# Side-chain changes in a nanobody against CopC

The nanobody covered a loop-rich surface of the copper resistance protein CopC from Neomagataea's relative group of acetic acid bacteria, specifically Neokomagataea, where a methionine-rich stretch lay beside acidic residues. All structures and binding outcomes here were computed and would need experimental testing.

Target sequence: MRTKIAILAASFVALSAAPSVQAHAKLLTETPAINASGTAPAQITLNFSEKLVPAFSRVMLKMVSMPGMDMPTPQDVTVKSSVSADGKSLVAVPAEALDAGKYVVEYRAVSVDTHTVKGTYMFTVQ

Starting nanobody: QVQLVESGGGLVQPGRSLRLSCAASGYLSLIRNVAWYRQAPGKQRELVASIFKSGTPAYADSVKGRFTISRDNGKNTVYLQMNSLKPEDTAVYYCNVRSRGYWGQGTQVTVSS

Backbone model:
Amino acid sequence: MRTKIAILAASFVALSAAPSVQAHAKLLTETPAINASGTAPAQITLNFSEKLVPAFSRVMLKMVSMPGMDMPTPQDVTVKSSVSADGKSLVAVPAEALDAGKYVVEYRAVSVDTHTVKGTYMFTVQ
Amino acid sequence: QVQLVESGGGLVQPGRSLRLSCAASGYLSLIRNVAWYRQAPGKQRELVASIFKSGTPAYADSVKGRFTISRDNGKNTVYLQMNSLKPEDTAVYYCNVRSRGYWGQGTQVTVSS
């Protein structure tokens, strides 16, 4: 049966067309915005273009300065990180209201296609 | 909710020392950041020193090297050791947890000859 061999070869060629796609999880918007200055937010929200894997996606927060204070090292701020119900938002809720100062947001977002996006940005609480 | 009460103020001569206490009504170990503020008559309240849950302190430039903030979670107390006091340190001193909407009575510190 000579026709069975030709069908198998065509099938493998079609499956090899699964291209290496670029990372699809891009940060679209964030609240507070990059370099924003304003009142203390109740939470930090990062909206992504793709669904995230909750177990590997997190936000960390550090306070890097306080107004008029000599602060020798950045201080970790405890936040509870979670992924939203639609899977596209990474949310961090501070354990306590944020004091006035400058903060660095450090995030790691892992999309469901296993690509990792990392970044940092700052915002200020007046 | 934890209540914080200030004590230890007084009238002292320049160059002398005082130790202020901030007594907590609940477990201080659950509080991430406690700070001392001061307010002189006719002036805005200002942050003087802060201590994080880790024990790491931060100081205003005007008091760095003279004041030491510490916490004793076992005694539910935050201290402010104030050395080399100057007339400019005269104020009511308050302790607080983050930017709360209310303030206690504070404790008066007066540095005068």

Numbering is sequential along each chain, rather than by an antibody scheme. Initially, binder F52 rested against target M63, M66, M71 and Q75, while framework residues L47 and K64 met target M69 and D70, respectively. Binder R32 reached target E96, and binder R98 touched target D99. Each mutant was compared with the parent sequence, the best design so far.

## 1. A58->W

The CDR2 change A58->W ranked lower and was discarded. The alanine had only grazed target M69, D70 and M71. The mutant could not be placed reliably, but an indole ring may have been too bulky beside this loop.

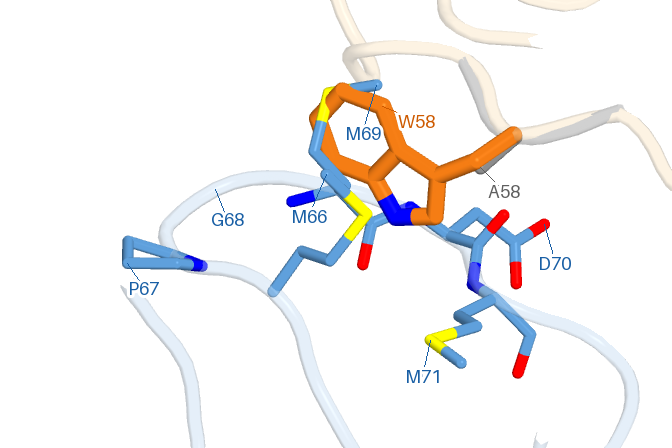
A58->W laid onto the parent's pose near target M69, D70 and M71, with the old side chain gray, the new one orange and target residues blue. Dashes in these pictures mark polar contacts in a single prediction; the description keeps to bonds found in a majority of the models.

## 2. N33->S

With N33->S in CDR1, predicted affinity was essentially unchanged, and the parent sequence stayed. Asparagine had made marginal contact with target M66, E96 and D99, and serine made no persistent contact, so there was apparently little to lose.

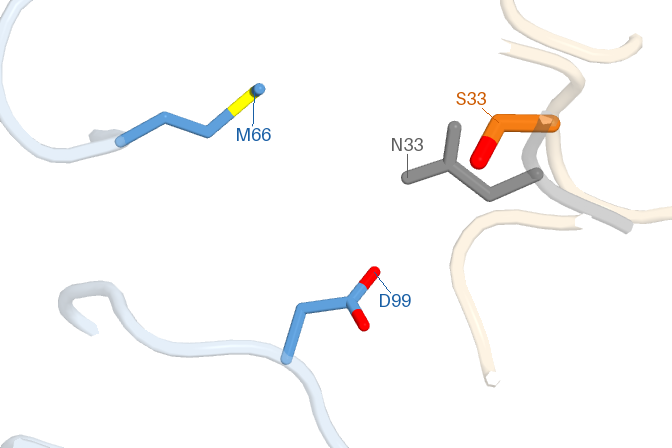
N33->S beside target M66 and D99.

## 3. F52->L and T56->G

Combining F52->L and T56->G in CDR2 brought a predicted loss, and neither was kept. F52 had covered target M63, M66, M71 and Q75, and T56 had also leaned on Q75. No dependable complex emerged. Both changes removed packing surface, so either could have been responsible.

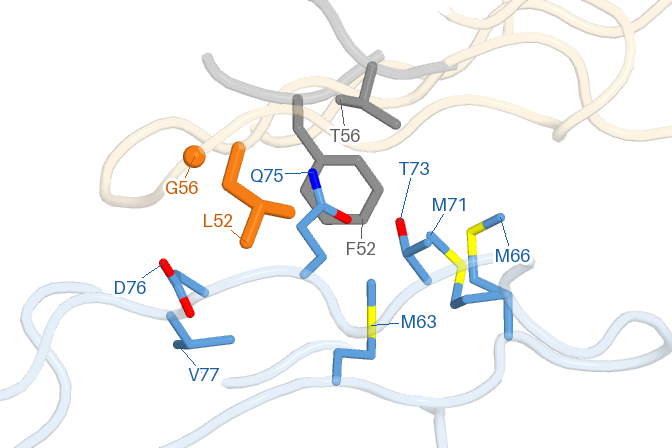
F52->L and T56->G with target M63, M66, M71, T73 and Q75.

## 4. S54->K and P57->V

The CDR2 mutant carrying S54->K and P57->V was predicted to bind more weakly and was dropped. S54 had skimmed target Q75, and P57 target P72. These faint contacts did not explain the loss, and the mutant's placement was uncertain.

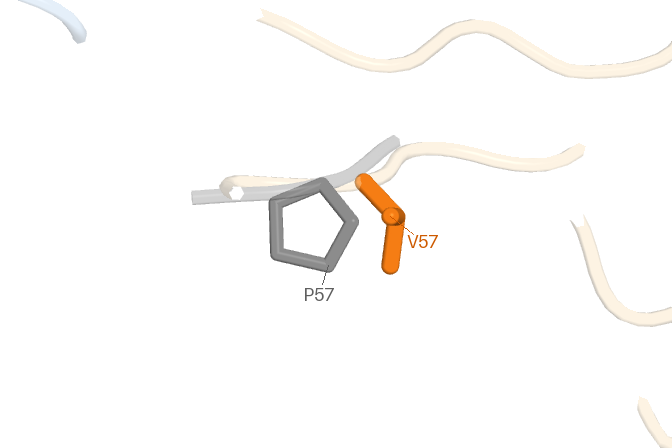
P57->V, with no target residue near enough to be drawn.

## 5. S50->N

Predicted affinity rose with S50->N in CDR2, and this mutant became the parent sequence. Serine had scarcely reached target M66 and M69, whereas asparagine settled against M66. The longer side chain probably filled space beside the methionine.

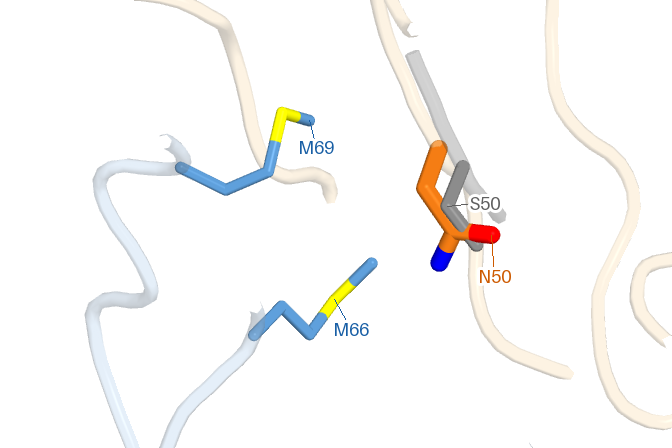
S50->N next to target M66 and M69.

## 6. T56->D and R98->Q

Together, T56->D in CDR2 and R98->Q in CDR3 ranked higher, and both were carried forward. T56 had lain against target P72 and Q75; D56 met T73 and hydrogen-bonded to Q75, as suits a carboxylate beside an amide. Q98 kept arginine's contact with target D99 but not with M66. Binder A58 also settled onto target M69 and M71. Neither change could be credited alone.

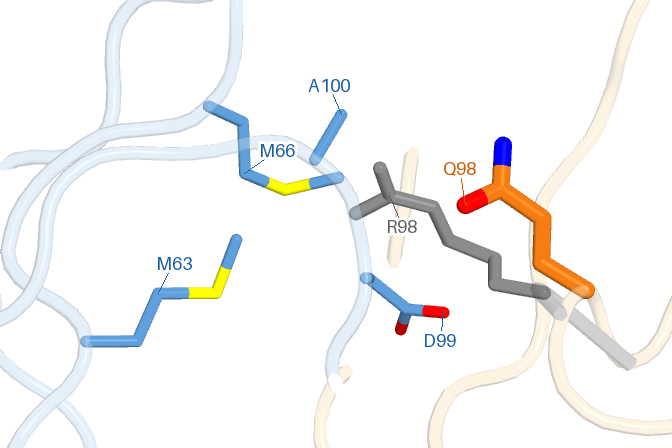
R98->Q with target M63, M66, D99 and A100.

## 7. N50->I and Y59->R

The CDR2 changes N50->I and Y59->R gave a predicted gain and entered the parent sequence. Isoleucine only brushed target M66 and M69, giving up asparagine's packing on M66, while R59 preserved the backbone hydrogen bond with target D70.

Binder D61 gained hydrogen bonds to the backbone of target G68 and D70, and binder Q98 hydrogen-bonded to target D99. These may have outweighed lost packing, which included binder R32 on target E96 and binder A58 on target M69.

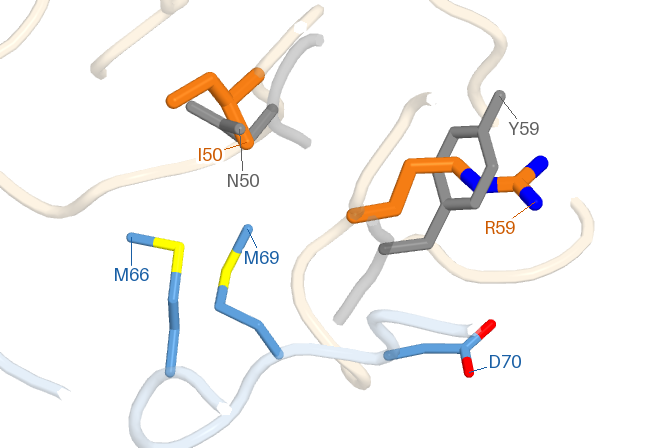
N50->I and Y59->R near target M66, M69 and D70.

## 8. S99->F

The CDR3 change S99->F ranked about level with the parent sequence and was not adopted. Phenylalanine lay against target E96 and D99, which serine had hardly touched. Covering acidic residues with a nonpolar ring seemingly offered no net benefit.

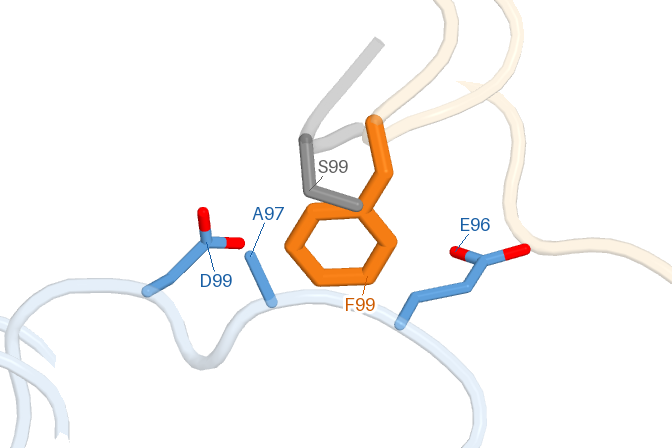
S99->F beside target E96, A97 and D99.

## 9. R59->Y

Predicted affinity fell with the CDR2 reversion R59->Y, so arginine stayed. The backbone bond from position 59 to target D70 survived, but binder D61 lost its hydrogen bond to that residue, while binder S99 gained contact with target E96. This single change isolated a preference for arginine over tyrosine, perhaps reflecting positive charge near the acidic D70.

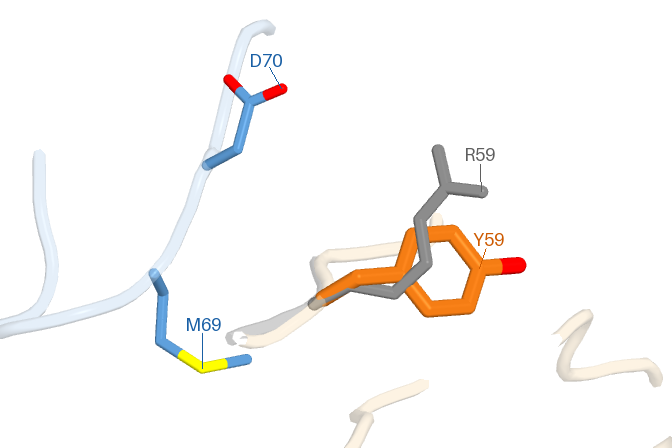
R59->Y with target M69 and D70.

## 10. S54->I and R100->H

Pairing S54->I in CDR2 with R100->H in CDR3 caused a large predicted loss, and both were discarded. S54 had by now hydrogen-bonded to target Q75, whereas R100 had no lasting target contact. The mutant had no reliable binding orientation. Isoleucine's lack of a hydroxyl was a plausible cause, although the CDR3 change could have contributed.

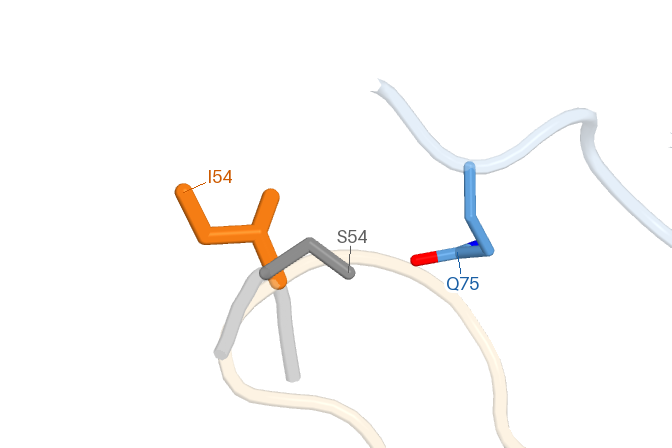
S54->I next to target Q75.

## 11. I31->N and I50->N

The mutant with I31->N in CDR1 and I50->N in CDR2 was predicted to bind more tightly and became the parent sequence. Position 31 made no consistent target contact before or after. N50 regained close contact with target M66, which isoleucine had merely grazed.

Binder F52 and A58 closed onto target M66 and M69, respectively, and binder N33 hydrogen-bonded to target D99 in place of binder Q98. Binder D61 lost its bonds to target G68 and D70. Better methionine packing may have compensated, consistent with mutant 5, though an indirect role for N31 remained possible.

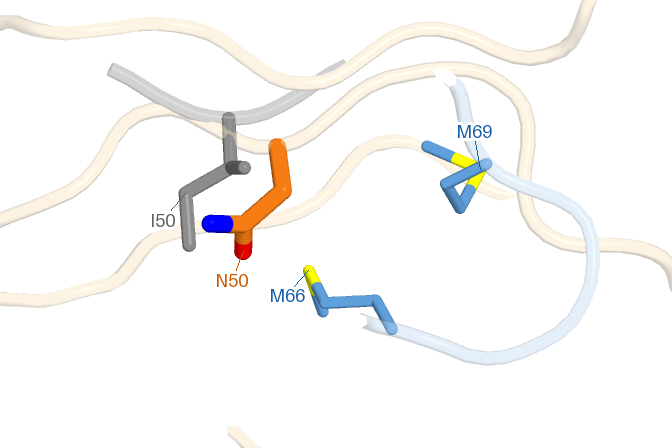
I50->N beside target M66 and M69.

## 12. F52->Y and D56->Q

Predicted affinity fell sharply with F52->Y and D56->Q in CDR2, and neither was retained. F52 had occupied the target's methionine cluster, while D56 had touched target T73 and hydrogen-bonded to Q75. The new contacts could not be established. A hydroxyl among methionines, or a longer, neutral residue at 56, may have fitted poorly.

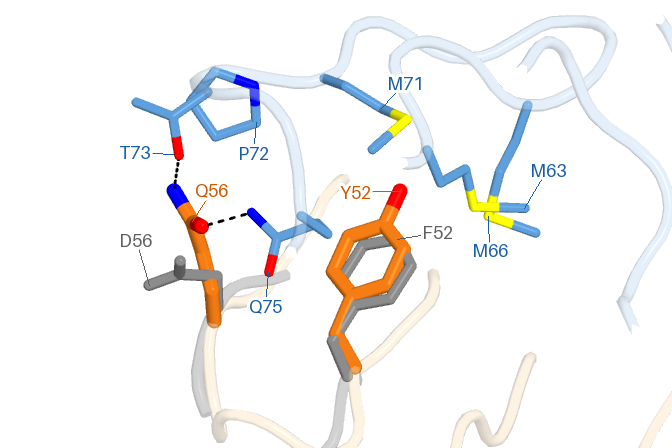
F52->Y and D56->Q with target M63, M66, M71, T73 and Q75.

## 13. P57->L and R59->Y

The CDR2 pair P57->L and R59->Y ranked lower and was set aside. Leucine, like proline, only skirted target D70 and P72, and tyrosine kept the backbone bond to D70. Binder D56 gained packing against target Q75, but binder D61 now lay close to the like-charged target D70. Such repulsion would fit a charge-balancing role for arginine.

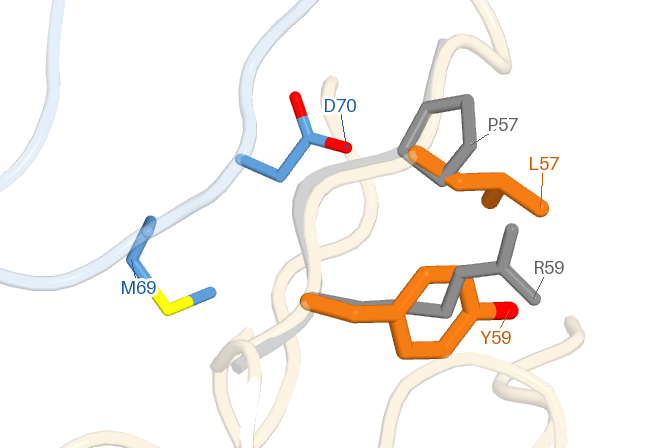
P57->L and R59->Y with target M69 and D70.

## 14. S54->R and S99->N

With S54->R in CDR2 and S99->N in CDR3, the mutant ranked far lower and was rejected. R54 replaced serine's hydrogen bond to target Q75 with a glancing contact. S99 had hydrogen-bonded to target E96 and rested on E96 and A97, whereas N99 found no stable partner.

Binder N33, F52 and D56 also lost their respective interactions with target D99, M63 and T73, suggesting that one or both larger residues unsettled the wider interface.

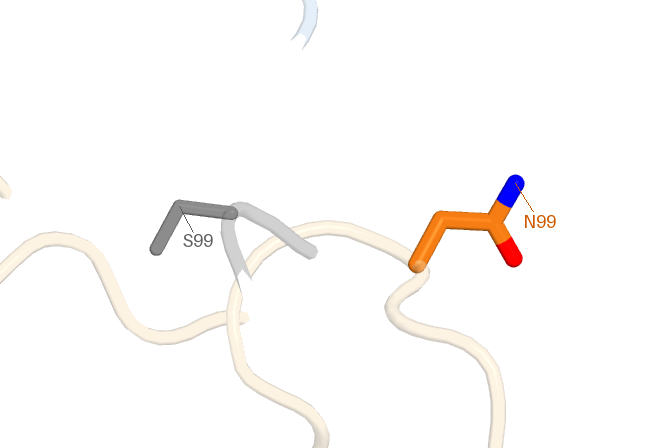
S99->N, with the old binder laid onto the new pose and no target residue close enough to be drawn.

## 15. R59->L and S99->R

Weaker binding was predicted for R59->L in CDR2 with S99->R in CDR3, so the parent sequence stood. Leucine maintained the backbone bond to target D70. R99 gave up serine's hold on target E96 and A97 for light contact with D99, A100 and Q126. Either that exchange or the charge removed at 59 could explain the result.

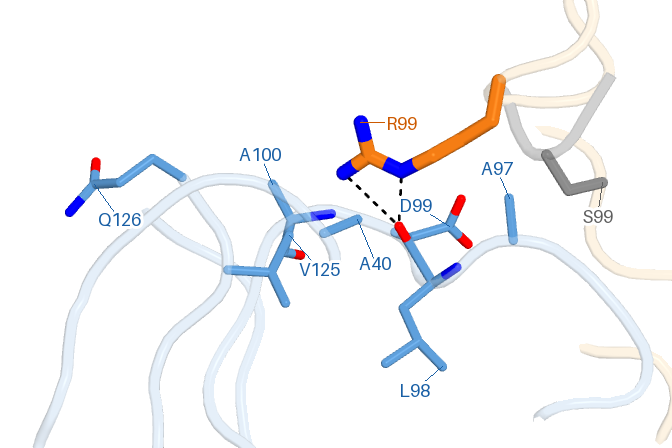
S99->R near target A97, D99, A100 and Q126.

## 16. N33->Q and F52->Q

A large predicted loss followed N33->Q in CDR1 with F52->Q in CDR2, and both were dropped. N33 had hydrogen-bonded to target D99, and F52 had spanned target M63, M66, M71 and Q75. No trustworthy model of the complex resulted. A polar amide probably replaced the ring poorly, although lengthening residue 33 may also have mattered.

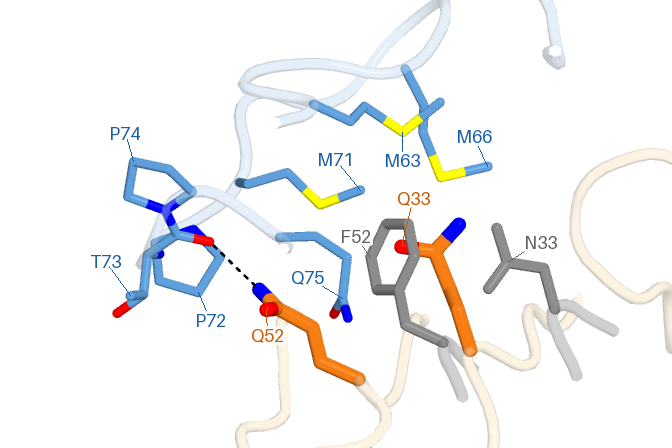
N33->Q and F52->Q with target M63, M66, M71 and Q75.

## The final design

Mutant 11 was the best overall and ranked far higher than the starting nanobody, with a confidently predicted interface. It carried I31->N, S50->N, T56->D, Y59->R and R98->Q.

Final sequence: QVQLVESGGGLVQPGRSLRLSCAASGYLSLNRNVAWYRQAPGKQRELVANIFKSGDPARADSVKGRFTISRDNGKNTVYLQMNSLKPEDTAVYYCNVQSRGYWGQGTQVTVSS

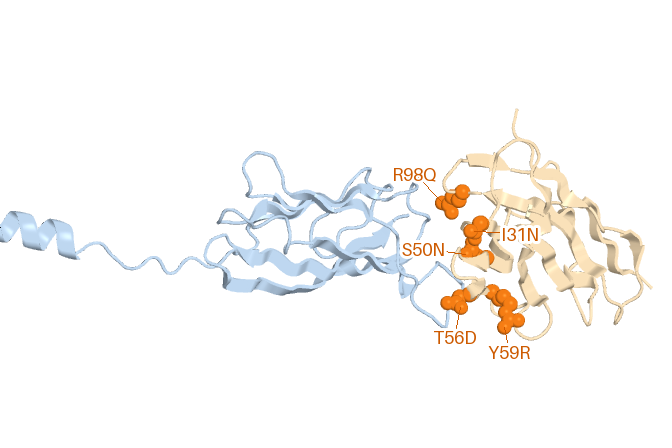
The final complex, with the target pale blue, the binder pale orange and side chains that differ from the start as orange spheres.

## What the predictions favored

CDR2 carried most of the interface. Over the target's methionines, the predictions favored binder F52, asparagine at 50 and a small alanine at 58, supported by framework L47. Around target Q75, they favored short hydrogen-bonding residues, binder S54 and D56. Target D70 paired with the backbone at binder position 59, where arginine was preferred, and formed a salt bridge with binder K64. At target E96 and D99, the best design used a salt bridge from binder R32 and the neutral polar residues N33, Q98 and S99.

The predictions argued against tryptophan at binder position 58 and against removing R59, and an aromatic ring at 99 added no clear benefit. Every mutant replacing binder F52 or S54 also ranked lower, though each carried a second change, so the case for preserving those residues remained an inference.